Designing a nanobody against a Bifidobacterium phage protein

The target is a phage protein from Bifidobacterium, and the sequence used here may be a single domain of it.

Target sequence: MSTKPTDETRRIVQRRDRYRCAICDRETGSHWSGDSIHHREPRSHPFDRLHQPENLLQLCGSGTTGCHGWVHAHPARAYRLGYLVHTGKDPATIPVYYRTGGWQQLNKDGTRHPCPPPEDLPAHIDIKKGDQ

The site lies near its C-terminus, where a strand runs into a proline-rich loop. The binder is a 121-residue nanobody, numbered sequentially rather than by an antibody scheme.

Starting nanobody: QVQLQESGGGLVQPGGSLRLSCAASGFTSSIVFLYWVRQAPEKGLEWVSTIEYSSGSSYYKESVKGRFTVSRDNAKNTLYLQMNSLKPEDAAQYYCATDSRKRRRRQYYYRGQGTQVTVSS

Structure prediction before any mutation:
Amino acid sequence: MSTKPTDETRRIVQRRDRYRCAICDRETGSHWSGDSIHHREPRSHPFDRLHQPENLLQLCGSGTTGCHGWVHAHPARAYRLGYLVHTGKDPATIPVYYRTGGWQQLNKDGTRHPCPPPEDLPAHIDIKKGDQ
Amino acid sequence: QVQLQESGGGLVQPGGSLRLSCAASGFTSSIVFLYWVRQAPEKGLEWVSTIEYSSGSSYYKESVKGRFTVSRDNAKNTLYLQMNSLKPEDAAQYYCATDSRKRRRRQYYYRGQGTQVTVSS
């Protein structure tokens, strides 16, 4: 099993996410700590589509910096907002909240579409508000 | 508040067609997105299609692309789902749903009572 997405898949994800961080909407290349392609369902639990667009998200920073670092530091909130996906779930069915664009499901073909919010969550989210 | 009423379901043979309607009433001027979702017995809600109210831009679940078409009639505040080439896996209770914006933010979405689509061979 490959350890990382192909260059083609990375380009698809970057284009889908409009070259911006899903969480803060900062353009890629503008953050001092860089940007990264985040795996919503973790690499530690391999599955066939681990490196496919519906499991991948453009974020600023790395595993310890920027919004990517924030996701790992706040797993409960990240699961609720779709930045993390539980083992065994299909990432294409789990909505993820974009700062610009709102609730989206990520299609297996590398596109996305607006979708209803998860049950018990509002259509508008203050992503980092209320995290302790 | 928005109220939604689905209609147009029924029994159809595989390969057949149905047209679902969703009549919207109440504060319809705040609608941003309209959705079709469905639920088969003992399964969760499954997204089918989205239409952006203002632009008419539409999105479809991959398995229904080319077979299903959403449209709207703004004069009647009605959303339609034209379903062609129906398959047994399309059988479900179909719901329309909406996000509506109150002031500068969307509220929780609203969903109707649903209409049943049955496909029998």

At the outset, the binder's Tyr35 and Thr50 hydrogen-bond to the backbone of target Cys115 and Pro114, respectively. Its aromatic residues Phe33, Tyr35, Trp47, Tyr59 and Tyr109 line the target stretch from His113 to Pro117. Each step mutates the binder and is compared with the baseline, the best design so far. All structures and outcomes here come from computation, and none has been checked in a laboratory.

Step 1. What does Gln107→Lys in CDR3 do?

Prediction: It gives a better predicted binder and becomes the baseline. Glutamine only grazes target Ala123, while lysine also brushes target Gly102 and His124. Next door, binder Arg106 now rests against target His124, so the benefit may be partly indirect.

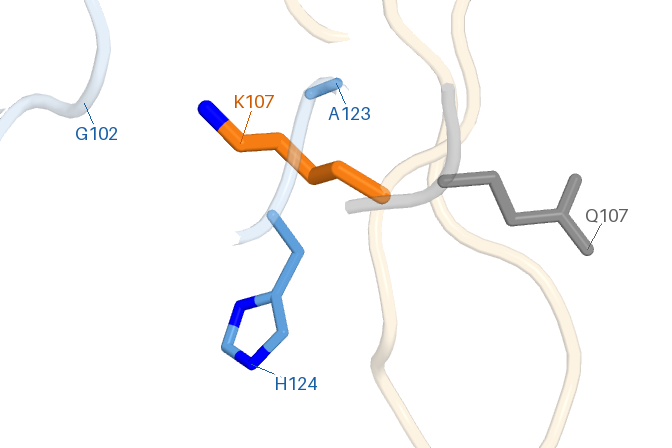
Gln107→Lys near target Gly102, Ala123 and His124, with the old binder overlaid on the new pose, the old side chain gray, the new orange and target residues blue. These views use one predicted model apiece and draw its polar contacts as dashes; the text follows the consensus of the predictions, so the two can differ.

Step 2. How does Asp99→Thr in CDR3 fare?

Prediction: The variant is a much poorer predicted binder and is dropped. Threonine sits against target Pro117 and Ala123, where aspartate only skims the alanine. However, binder Arg106 loses target His124, suggesting that the closer local fit unsettles this version of the loop.

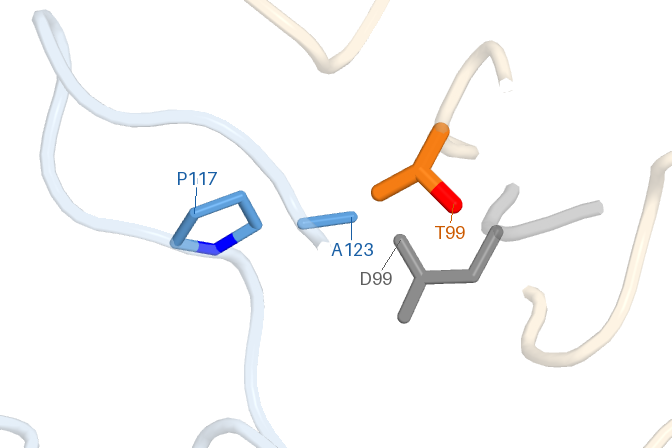
Asp99→Thr beside target Pro117 and Ala123.

Step 3. What follows from Tyr35→Ala in CDR1?

Prediction: A far poorer predicted binder results, and the baseline stays. Tyrosine hydrogen-bonds to the backbone of target Cys115 and lies against that residue and target Pro116. Alanine has neither the hydroxyl nor the ring, which probably explains why the nanobody can no longer be placed reliably.

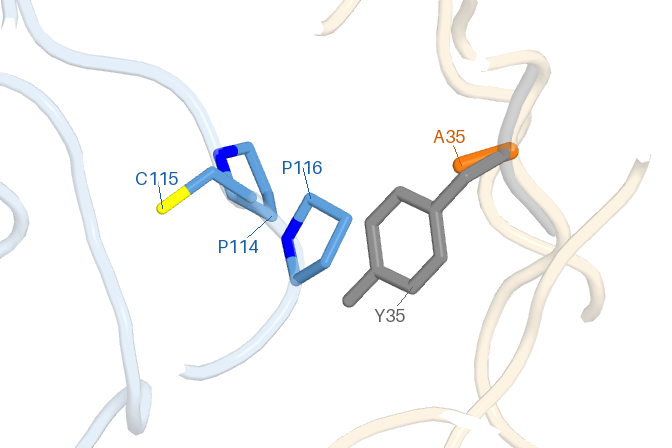
Tyr35→Ala overlaid on the earlier pose, with target Pro114, Cys115 and Pro116.

Step 4. What about Lys107→Asn in CDR3?

Prediction: This is a poorer predicted binder, so lysine stays. Its light contacts with target Gly102, Ala123 and His124 give way to no lasting contact at all. Binder Arg106 also leaves target His124, apparently undoing the gain of step 1.

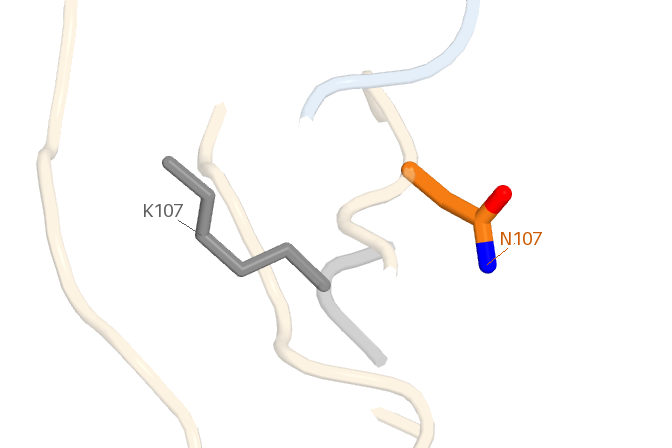
Lys107→Asn, with the old binder overlaid on the new pose.

Step 5. What happens with Arg106→Leu in CDR3?

Prediction: The nanobody becomes a much poorer predicted binder, and the mutation is discarded. Arginine leans on target His124, whereas the leucine variant has no dependable binding position. A shorter, nonpolar side chain may be a poor substitute beside that polar ring.

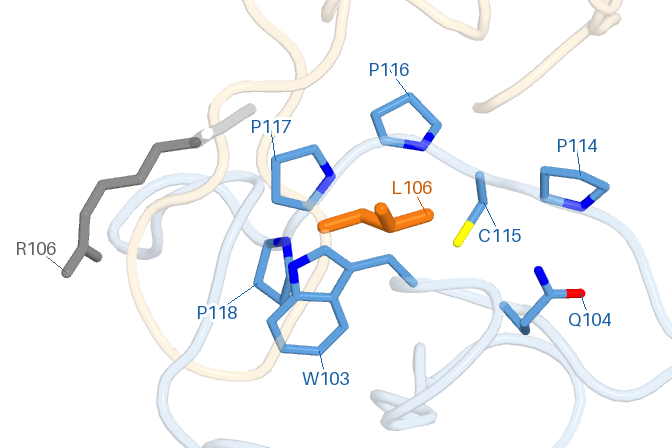
Arg106→Leu overlaid on the earlier pose, with target Trp103, Gln104 and Pro114 through Pro118.

Step 6. How does Tyr109→Arg in CDR3 turn out?

Prediction: It makes a far poorer predicted binder and is set aside. Tyrosine covers target Pro116 and Pro117, and with arginine the arrangement of the complex is uncertain. Aromatic faces fit well against proline rings, a fit that a flexible, charged side chain probably cannot reproduce.

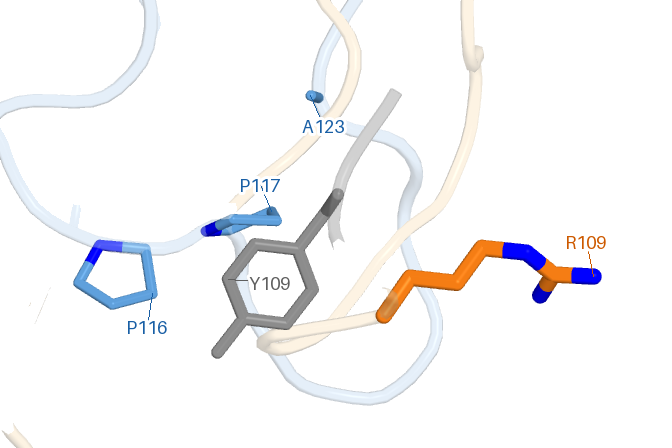
Tyr109→Arg overlaid on the earlier pose, with target Pro116, Pro117 and Ala123.

Step 7. What is the effect of Ser100→Val in CDR3?

Prediction: The result is a better predicted binder and the new baseline. Neither residue holds a contact with the target, but binder Arg111 gains a salt bridge to target Glu119. Valine's branched side chain may restrict the loop's shape, though the contacts do not establish the cause.

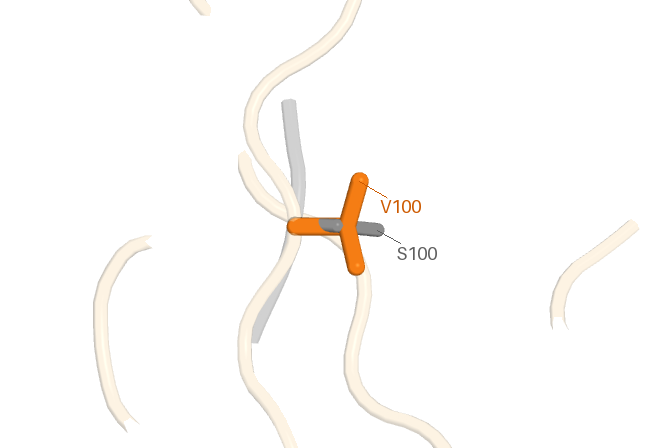
Ser100→Val in the binder.

Step 8. What do Tyr35→Ile in CDR1, Thr50→Ile in CDR2 and Arg106→Gln in CDR3 do together?

Prediction: They yield a much poorer predicted binder, and none is kept. No trustworthy pose emerges. Isoleucine side chains cannot supply the old hydrogen bonds to target Cys115 and Pro114, and the arginine that meets target His124 is gone too. Any of these losses could contribute.

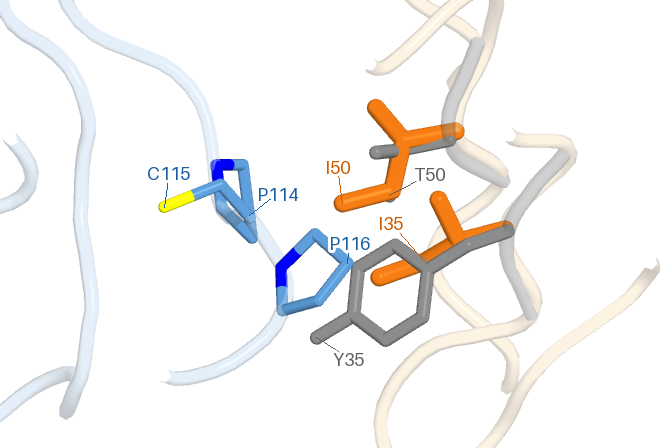
Tyr35→Ile and Thr50→Ile overlaid on the earlier pose, with target Pro114, Cys115 and Pro116.

Step 9. How do Phe33→His and Tyr35→His in CDR1 fare with Thr50→Ser in CDR2?

Prediction: This trio is a far poorer predicted binder, leaving the baseline unchanged. Binder His33 still meets target Pro114, and binder Ser50 retains the hydrogen bond to it. Binder His35 lies along target Pro114 to Pro116 but lacks tyrosine's bond to target Cys115. That loss is a plausible cause, although the mutations are not separated and the salt bridge to target Glu119 also disappears.

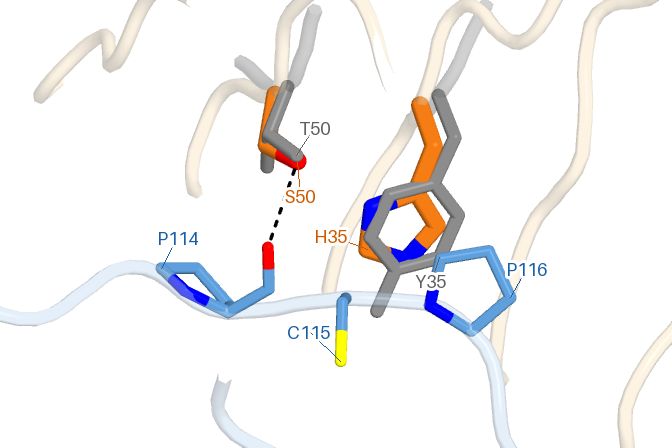
Tyr35→His and Thr50→Ser beside target Pro114, Cys115 and Pro116.

Step 10. What does Val32→Ala in CDR1 bring?

Prediction: It produces a much poorer predicted binder and is dropped. Neither side chain touches the target consistently, yet the nanobody shifts position. Valine may support the loop that presents binder Phe33 and Tyr35.

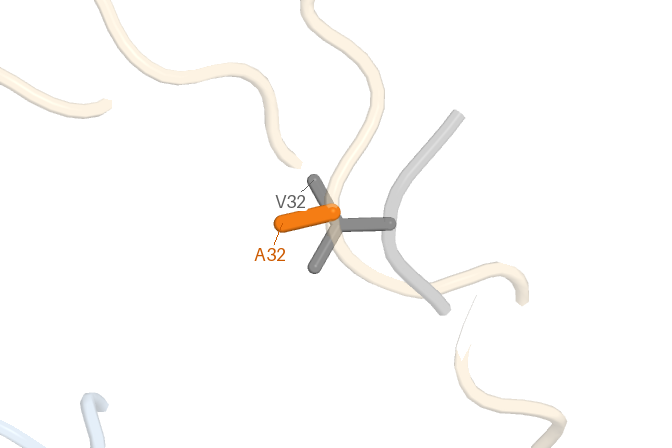
Val32→Ala in the binder.

Step 11. What comes of Tyr59→Thr in CDR2 with Lys107→Arg and Tyr108→Leu in CDR3?

Prediction: The combination is a far poorer predicted binder and is not kept. Binder Tyr59 rests on target His113 and Pro114, while threonine only grazes the histidine. Binder Arg107 still brushes target Ala123 and His124 but loses target Gly101 and Gly102, and leucine skims target Ala123 as its predecessor does. The missing ring at binder position 59 is a likely, though unproven, contributor.

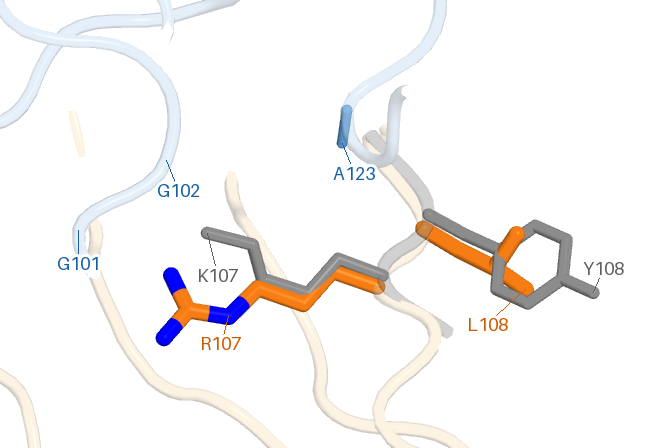
Lys107→Arg and Tyr108→Leu near target Gly101, Gly102 and Ala123.

Step 12. How does Phe33→Tyr in CDR1 compare?

Prediction: It is about as good a predicted binder as the baseline, which stays. Both rings sit against target Pro114. The salt bridge between binder Arg111 and target Glu119 vanishes at no evident cost, which suggests that it matters little.

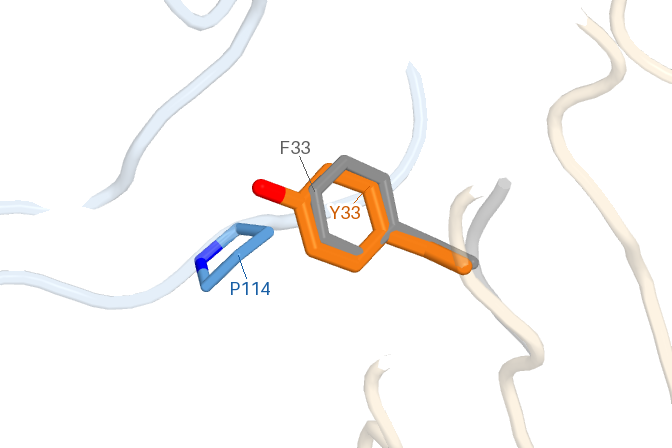
Phe33→Tyr beside target Pro114.

Step 13. What happens with Tyr109→Met in CDR3?

Prediction: A much poorer predicted binder emerges, so tyrosine remains. Methionine still contacts target Pro116 and Pro117, but binder Arg106 loses target His124. Together with step 6, this suggests that a rigid ring both fits the prolines and helps position CDR3.

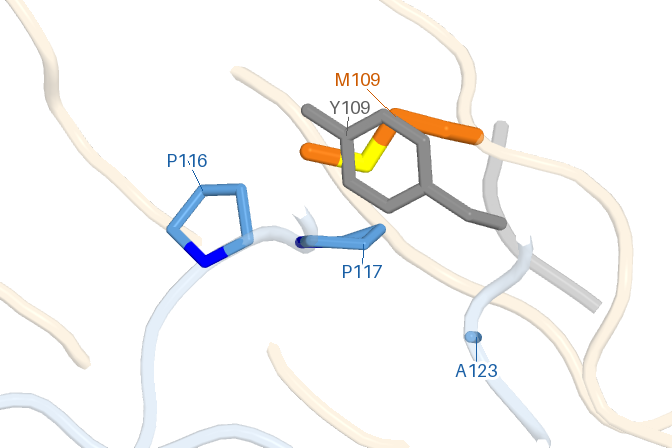
Tyr109→Met beside target Pro116, Pro117 and Ala123.

Step 14. What about Asp99→Asn in CDR3?

Prediction: The variant is a far poorer predicted binder and is discarded. In this baseline, aspartate lightly touches target Pro117 and Ala123, while its uncharged counterpart brushes only the alanine. So small a contact change does not explain the result.

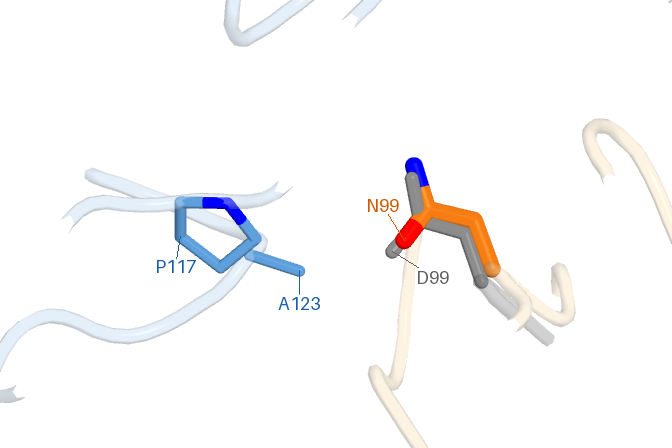
Asp99→Asn near target Pro117 and Ala123.

Step 15. What does Tyr59→Val in CDR2 do?

Prediction: It leaves a much poorer predicted binder, and the baseline holds. Valine keeps the contact with target His113 but loses target Pro114, and the nanobody moves. Tyrosine's broad ring seems to steady the complex by spanning both, consistent with step 11.

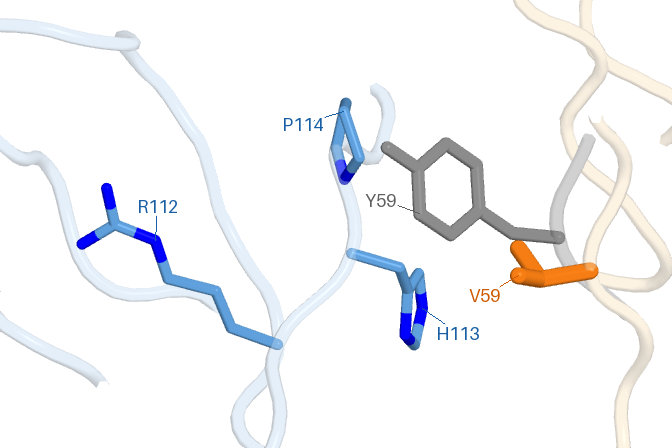
Tyr59→Val beside target Arg112, His113 and Pro114.

Step 16. How does Phe33→Tyr in CDR1 fare with Asp99→Thr and Lys107→Ser in CDR3?

Prediction: Together they make a better predicted binder, which becomes the baseline. Binder Tyr33 stays against target Pro114 and adds a hydrogen bond to the backbone of target Gly101. Serine settles onto target Ala123 in place of lysine's scattered light contacts, while threonine grazes that alanine and gives up target Pro117. The salt bridge to target Glu119 is lost.

Alone, Phe33→Tyr is neutral, and Asp99→Thr is very costly in an earlier baseline, so context appears to matter. Unlike in step 2, binder Arg106 stays on target His124. No single mutation can take the credit.

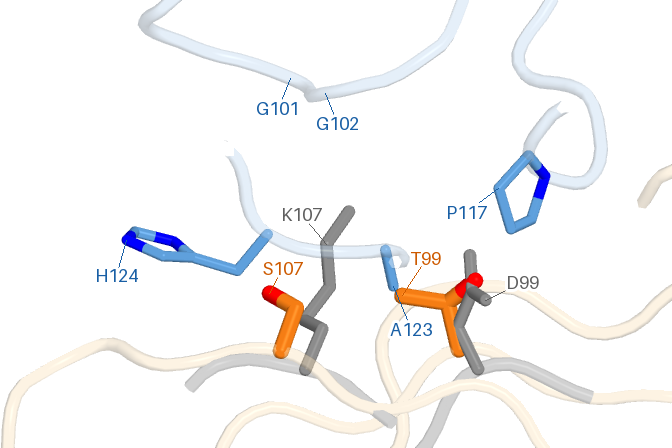
Lys107→Ser and Asp99→Thr near target Gly101, Gly102, Pro117, Ala123 and His124.

The step 16 design is the best overall. It differs from the start by Phe33→Tyr, Asp99→Thr, Ser100→Val and Gln107→Ser, and it is a far better predicted binder, with a confidently modelled interface.

Final nanobody: QVQLQESGGGLVQPGGSLRLSCAASGFTSSIVYLYWVRQAPEKGLEWVSTIEYSSGSSYYKESVKGRFTVSRDNAKNTLYLQMNSLKPEDAAQYYCATTVRKRRRRSYYYRGQGTQVTVSS

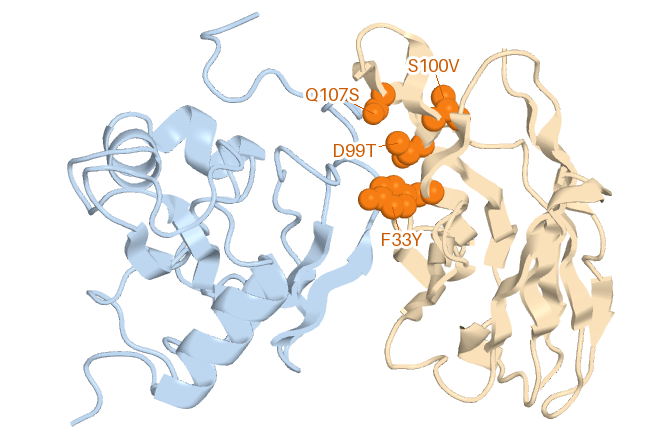
The final complex, with the target pale blue, the binder pale orange and side chains that differ from the start as orange spheres.

For this target, the predictions favor aromatic side chains along its His113 to Pro117 stretch, with hydroxyl groups reaching its backbone. On the binder, that means Tyr35 bonding to target Cys115, Tyr59 spanning target His113 and Pro114, and Tyr109 covering target Pro116 and Pro117. Binder position 33 accepts phenylalanine or tyrosine, the latter able to bond to target Gly101. Binder Thr50 supplies another backbone hydrogen bond and Trp47 another ring, though neither is tested alone.

Around that core, the predictions favor binder Arg106 against target His124, and valines at binder positions 32 and 100, probably as loop supports. Binder positions 99 and 107 are best judged together with their surroundings: aspartate and lysine serve in one setting, threonine and serine alongside Tyr33 and Val100. The changes to avoid are replacing the three core tyrosines, putting asparagine at binder position 99 or 107, and disturbing the contact with target His124. The salt bridge to target Glu119 appears dispensable.